The surface considered here sets a nanobody two chemical tasks at once. Most of it is greasy, formed by leucine, isoleucine and alanine side chains on helices, and a binder gains by covering these with nonpolar groups of its own. Running through it, however, are arginines that carry positive charge and a short stretch of exposed backbone that can hydrogen-bond. A good binder has to bury the first kind of surface without leaving the second unanswered.

The target is an anti-sigma factor antagonist from Pseudonocardiaceae, possibly one domain of a longer protein. Proteins of this family bind anti-sigma factors and so help to free the sigma factors that these hold. The structures and the rankings discussed below are all computed; nothing here has been measured, and whether any of these designs binds is unknown.

Target sequence: MRPGRVGTRGGVKPVEVVWADGYTVHVAVAGELNLATGDVVLRKLSSLVDRGYVHLVIDASKVSFCDSSGLGALLRARARASAVAGDLTIRSASPQLRRVLEIAGIQKLLLS

Starting nanobody: EVQLVESGGGLVQAGGSLRLSCVASGITIRDYIMAWYRQPPGNERDWVATIFEELTFYADSVKGRFTVSRDNAKNTLYLQMNSLEPEDTATYYCWDLKNRIWGQGTLVTVSS

Residues are numbered sequentially along each chain, not by an antibody scheme. On the target, L71, L75 and R76 lie on one helix, I103, A104, I106 and L109 belong to another helical stretch, and G105 sits in a loop between its parts. In the starting model the binder's I33, in CDR1, covers L71. From CDR2, F52 lies against G72, L75 and R76, L55 against L75 and A79, and F57 against L75 and L109, while E53 forms a salt bridge with R76 and T50 hydrogen-bonds to the backbone of A104. From CDR3, W95 and L97 cover I103, and L97 also reaches S68 and A104. Two framework residues, Y37 and W47, complete the contact around I103, G105 and I106. This design is the first parent.

Trial 1 combines L55I and F57Y in CDR2 with L97F in CDR3, and it ranks lower than the parent. The parent's leucines and phenylalanine cover L75, A79, L109, S68, I103 and A104; the model of the variant gives no placement firm enough to say what replaces those contacts. Perhaps the tyrosine's added hydroxyl is unwelcome in a nonpolar setting, but three mutations arrive together and none can be singled out. The parent is unchanged.

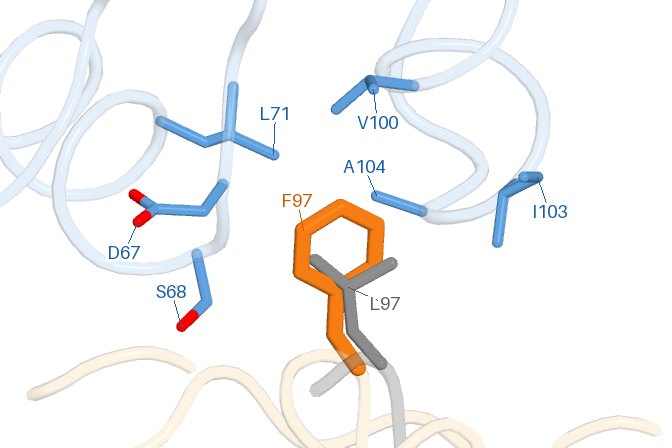
L97F beside target residues S68, L71, I103 and A104, with the old side chain in gray, the new one in orange and the target in blue. These views use one predicted model apiece and draw its polar contacts as dashes; the text goes by what most predictions agree on, which may be fewer bonds.

Trial 2 makes one mutation, I33L, in CDR1, and the modelled interface deteriorates. Isoleucine rests on the target's L71, whereas the leucine has no reliable pose. The two side chains are equally greasy and equal in size, so the likelier issue is shape: the branch sits at a different point along the chain. I33 stays.

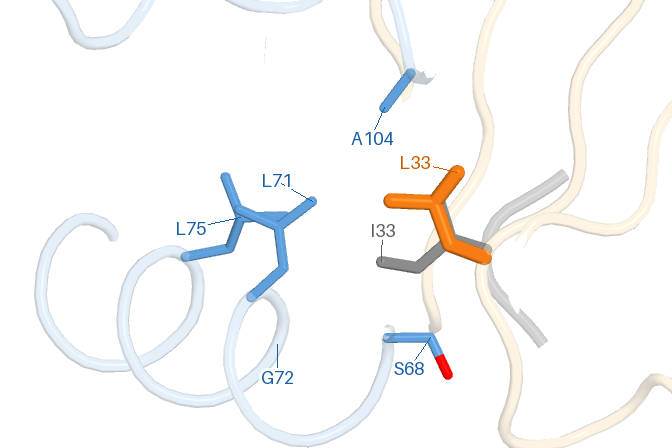
I33L in CDR1, shown with target residues S68, L71, L75 and A104.

Trial 3 brings together Y32H in CDR1, E54G in CDR2 and N99D in CDR3, and it ranks far higher than the parent. None of the three positions has a steady contact with the target, before or after. What shifts is nearby: W47 gains a hydrogen bond to the backbone of A104, while W95 loses its bond to the backbone of I103 and L97 no longer touches A104. That exchange does not account for so large a gain, and the share of each mutation is unknown. All three are carried forward into the new parent, in which F57 also reaches I106.

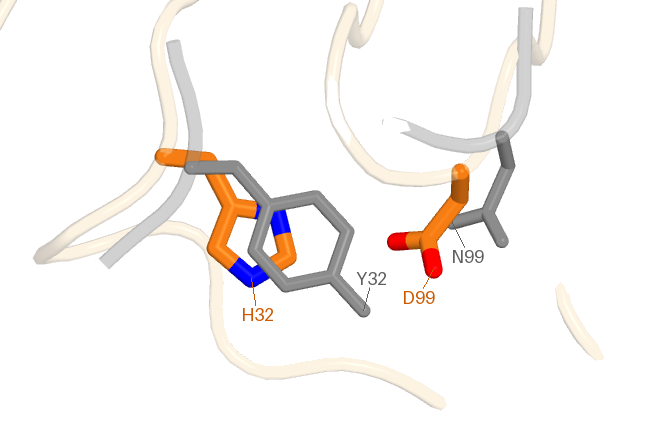
Y32H and N99D on the binder, with no target residue close enough to be drawn.

Trial 4 joins F57H in CDR2 to L97G and R100S in CDR3; the set is predicted to be strongly harmful. In the parent, F57 covers L75, I106 and L109, L97 covers S68 and I103, and R100 makes only marginal contact with I103. None of the replacements is confidently placed. The first two mutations remove nonpolar surface, which plausibly costs the design, though the trial cannot divide the blame. The parent stands.

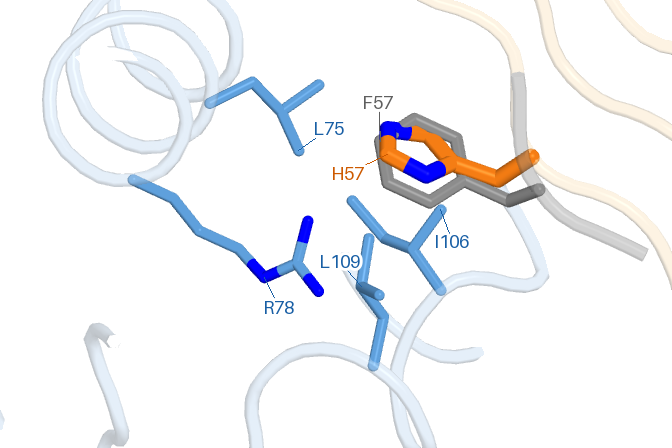
F57H near target residues L75, R78, I106 and L109.

Trial 5 returns to CDR1 with I33F alone, and the variant ranks far below the parent. The isoleucine's contact with L71 gives way to a phenylalanine whose position the model cannot settle. Since the new side chain is also nonpolar, its greater bulk is the probable difficulty. The parent keeps I33.

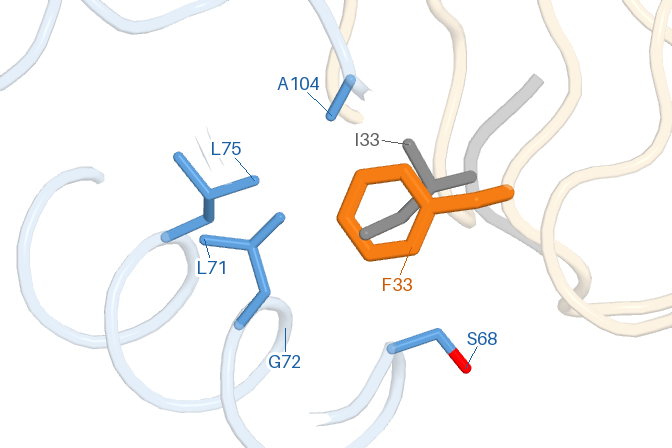
I33F with target residues S68, L71, G72, L75 and A104.

Trial 6 tests I33V, F52N and L97Y together, one in each CDR, and the modelled interface deteriorates sharply. The parent's side chains here touch L71 (I33), G72, L75 and R76 (F52), and S68 and I103 (L97), and no dependable contacts take their place. Asparagine is polar and much smaller than phenylalanine, so it probably covers L75 poorly; how much the other two changes matter is not resolved. None is kept.

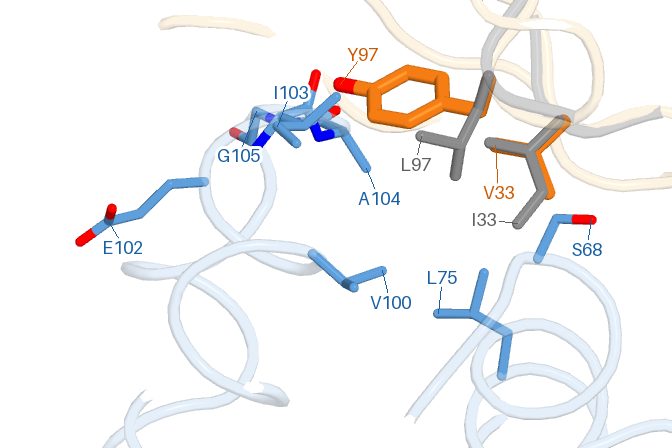
L97Y and I33V laid onto the parent's pose, with target residues S68, L75, I103 and A104 among those drawn.

Trial 7 pairs T50D and L55G in CDR2 with L97I in CDR3, a combination predicted to be very harmful. T50 bonds to the backbone of A104, L55 lies on L75 and A79, and L97 meets S68 and I103; the variant's model fixes none of the new residues. Glycine has no side chain with which to cover L75 and A79, a likely part of the loss, but the mutations are not separated. The parent remains as it was.

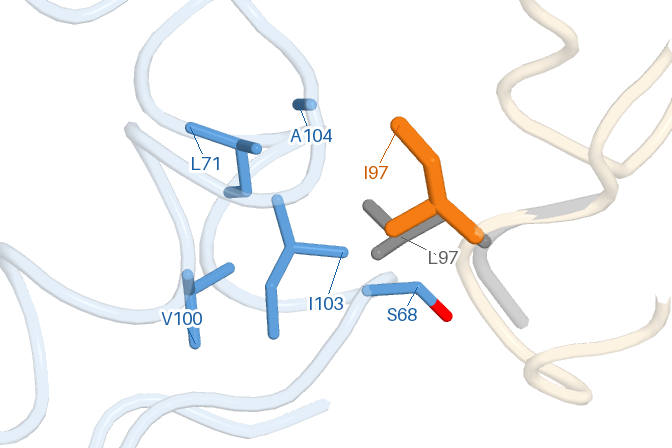
L97I laid onto the parent's pose, beside target residues S68, L71, I103 and A104.

Trial 8 consists of I33V, F57I and L97Y, and it ranks far lower. The parent's contacts at these positions are with L71, with L75, I106 and L109, and with S68 and I103. All three replacements lack a trustworthy pose. At position 57 an aromatic ring becomes a smaller aliphatic chain, which may leave some of the greasy surface uncovered, though the result belongs to the set as a whole. The parent is retained.

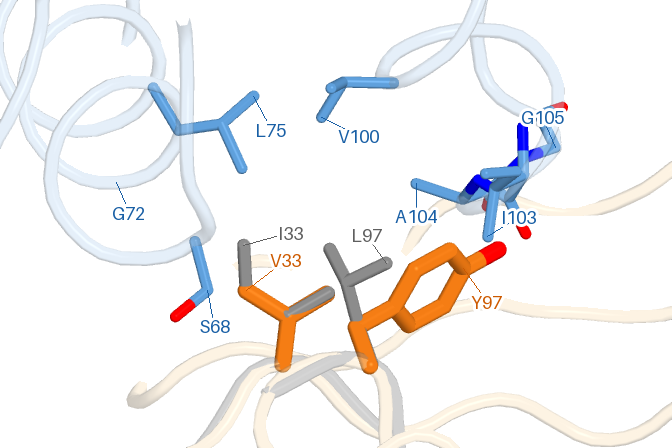
L97Y and I33V laid onto the parent's pose, with target residues S68, G72, L75, I103 and A104 among those drawn.

Trial 9 takes I33V, F57W and L97I, and the outcome is a large drop in rank. The residues replaced are those of the previous trial, with the same target neighbours, and once more the model commits to no position for the new ones. Tryptophan is aromatic like phenylalanine but larger, so its size might be a strain here; the two accompanying mutations leave that open. Nothing carries over.

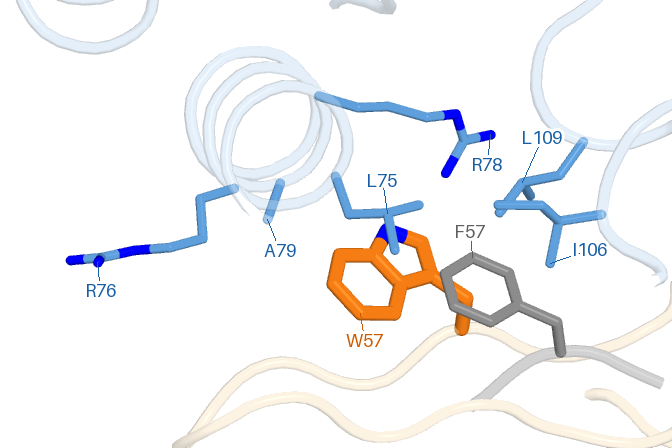
F57W with target residues L75, R76, R78, A79, I106 and L109.

Trial 10 changes a single CDR3 residue, W95V, and the variant ranks lower than the parent. W95 covers I103, while the valine has no steady contact with the target. Neighbours adjust: I33 now touches S68, W47 touches A104, and L97 exchanges S68 for A104. These gains evidently do not compensate in the prediction, probably because valine offers far less surface than tryptophan. W95 is kept.

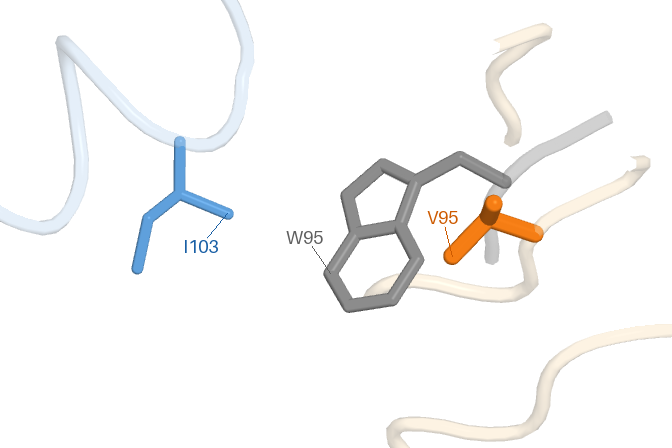
W95V beside target residue I103.

Trial 11 introduces T50Y in CDR2, and the modelled interface becomes much worse. The threonine's hydrogen bond to the backbone of A104 is no longer confidently seen, nor is any contact from the tyrosine. Tyrosine also carries a hydroxyl, so bulk, not polarity, is the better guess at the cause. The parent keeps T50.

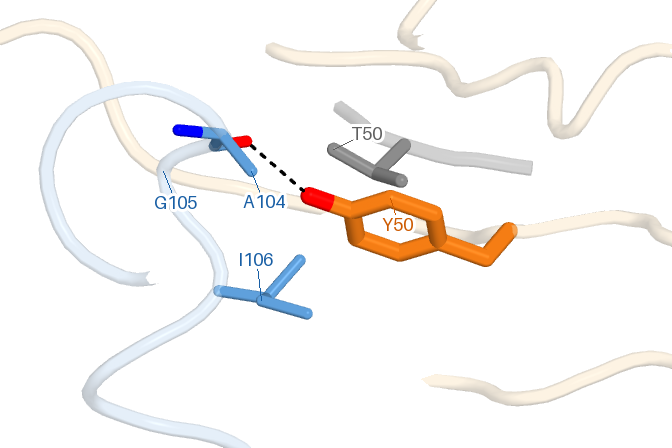
T50Y with target residues A104, G105 and I106.

Trial 12 puts the smaller T50S at the same position, and it too ranks below the parent, though by less. Serine preserves the hydrogen bond to the backbone of A104, so the listed contacts do not explain the decline. The one thing removed is a methyl group, whose small nonpolar contribution may count. Threonine stays.

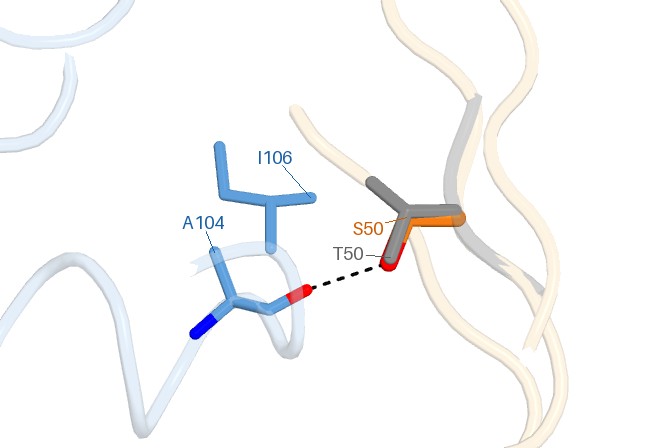
T50S with target residues A104 and I106.

Trial 13 makes the CDR2 mutation L55M, and the design ranks higher than the parent. Methionine touches the same two target residues as leucine did, L75 and A79. It is likewise nonpolar but longer and more flexible, which may let it settle better on them, although the contacts alone do not show this. L55M is carried forward, and the new parent has M55.

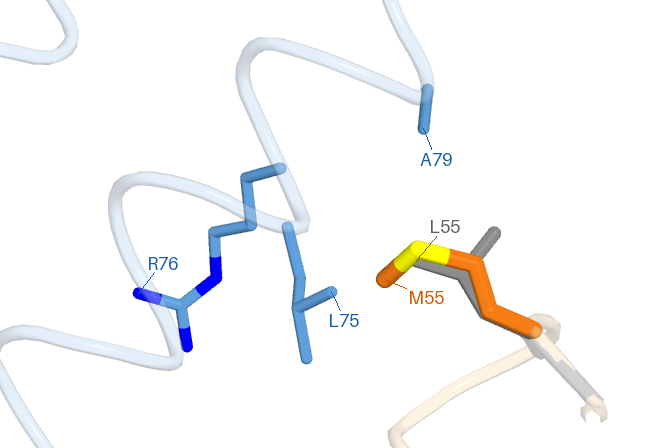
L55M with target residues L75, R76 and A79.

Trial 14 strips a CDR2 side chain with F52G, and the prediction is of severe harm. F52 lies across G72, L75 and the side chain of R76; glycine has nothing to put there, and the model offers no firm pose. Loss of the aromatic surface is the simplest reading. F52 remains.

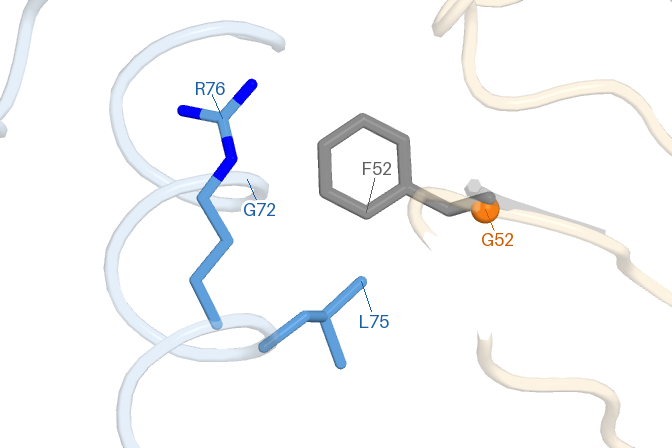
F52G laid onto the parent's pose, with target residues G72, L75 and R76.

Trial 15 alters three CDR2 residues, F52W, M55H and F57M, and the result ranks far lower. Together the parent's residues cover G72, L75, R76, A79, I106 and L109, and that whole patch loses its confident contacts. Histidine is more polar than methionine and so perhaps less suited to L75 and A79, but the trial cannot say which mutation does the damage. The parent is unaltered.

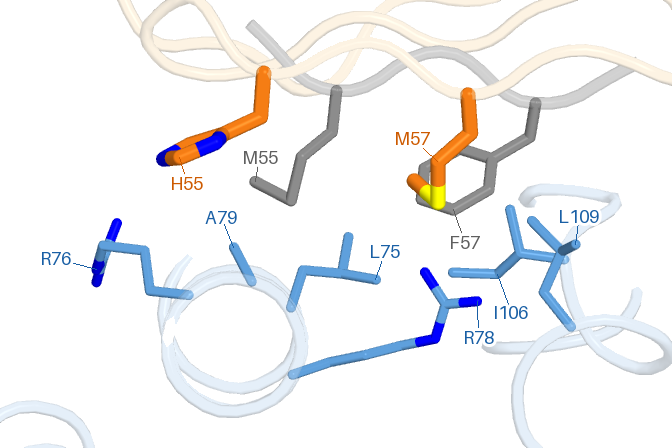
F57M and M55H among target residues L75, R76, A79, I106 and L109.

Trial 16 links T50S and F57W in CDR2 with L97G in CDR3, and the set is predicted to be harmless, ranking about level with the parent. S50 keeps its bond to the backbone of A104 and also touches that residue. W57 gives up L75 but covers G105, I106 and L109 and hydrogen-bonds to the backbone of A104 and G105. G97 touches nothing steadily; I33 now reaches L75, W47 reaches A104, and Y37 bonds to the backbone of A104 in place of I103. The new contacts, several from the larger tryptophan, may offset the loss at 97. Without a gain, the mutations are not adopted.

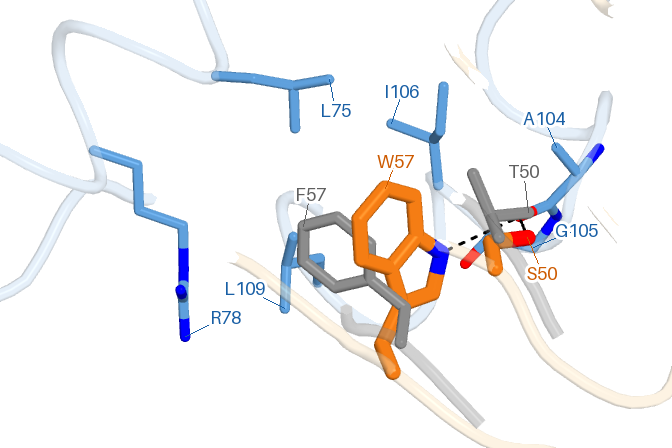
F57W and T50S with target residues L75, A104, G105, I106 and L109.

Trial 17 isolates L97Y in CDR3, and the modelled interface deteriorates greatly. Leucine's contacts with S68 and I103 are replaced by no reliable arrangement. Tyrosine is both bulkier and more polar, and either property could be at fault. L97 stays in the parent.

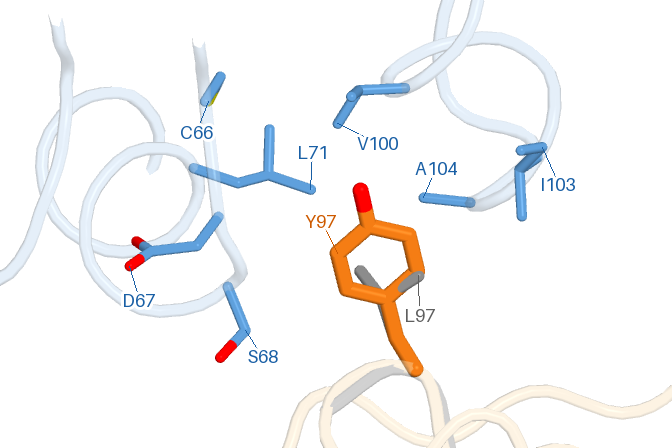
L97Y with target residues S68, L71, I103 and A104 among those drawn.

Trial 18 tries L97N, which also falls far below the parent. Here the model does show a contact: asparagine hydrogen-bonds to S68. The contact with I103 is gone, however, and a polar side chain is a poor substitute for leucine against an isoleucine, which probably outweighs the new bond. The parent holds.

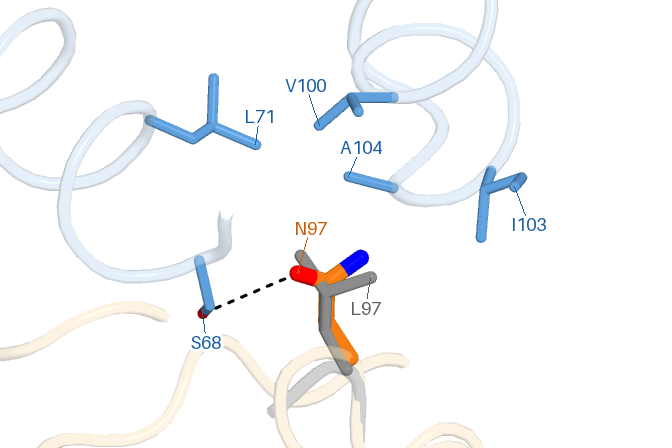
L97N with target residues S68, L71, I103 and A104 among those drawn.

Trial 19 replaces the acid of CDR2 with E53Y, and the variant ranks far lower. E53 lies along R76 and forms a salt bridge with it; the tyrosine has no confident pose. Tyrosine carries no negative charge to pair with the arginine, which is the likely reason for the loss. E53 is retained.

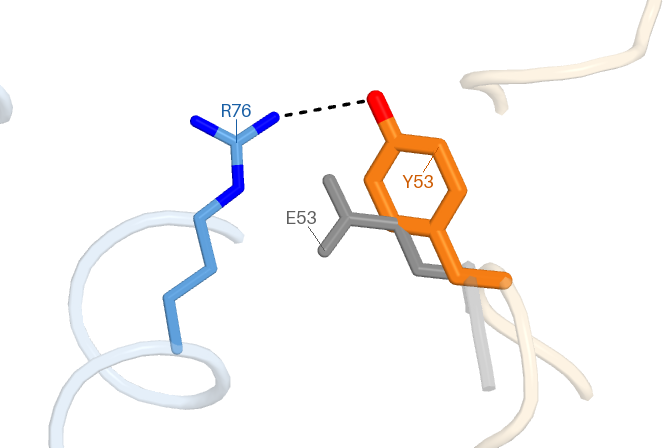
E53Y beside target residue R76.

The best design overall is therefore the parent that holds Y32H, E54G, N99D and L55M. It ranks far above the starting nanobody, with a predicted interface of moderate confidence.

Final nanobody: EVQLVESGGGLVQAGGSLRLSCVASGITIRDHIMAWYRQPPGNERDWVATIFEGMTFYADSVKGRFTVSRDNAKNTLYLQMNSLEPEDTATYYCWDLKDRIWGQGTLVTVSS

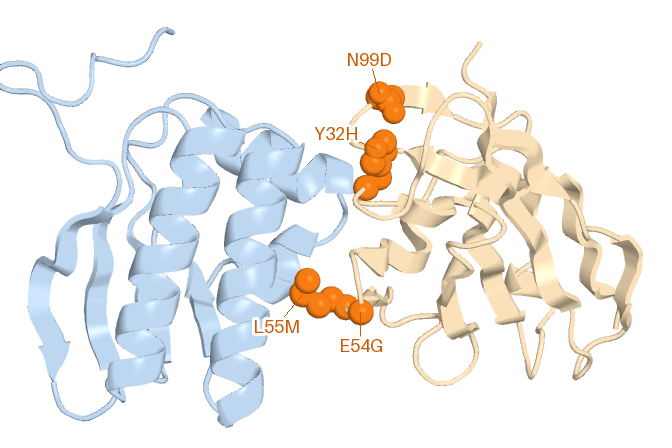
The whole final complex, with the target in pale blue, the binder in pale orange and the side chains that differ from the start as orange spheres.

Taken together, the predictions favor a binder that meets this target with a mostly nonpolar CDR2. Position 52 needs a large aromatic side chain over G72, L75 and R76; phenylalanine serves, and glycine alone is very damaging. Position 55 suits a flexible, nonpolar chain on L75 and A79, with methionine ahead of leucine. Position 57 works with phenylalanine against L75, I106 and L109. Tryptophan there is tolerated in one combination and not in another, so its own value is unsettled.

Around this greasy patch, a few positions have narrower demands. Position 53 should keep its acid for R76. Position 50 favors threonine, which bonds to the backbone of A104: tyrosine is much worse, and serine is worse alone, though acceptable within one set. At position 33 isoleucine is preferred on L71, since leucine and phenylalanine each lower the rank, and valine appears only in failing combinations. In CDR3, tryptophan at 95 covers I103 better than valine does. Leucine at 97 is favored over tyrosine or asparagine, yet glycine there is tolerated when other contacts change with it, so that contact may not be indispensable.

What to avoid, on this evidence, is trading nonpolar cover for polarity, or adding bulk at 33 or 50. The largest gain comes from three mutations that touch nothing on the target, a reminder that listed contacts explain only part of a predicted ranking.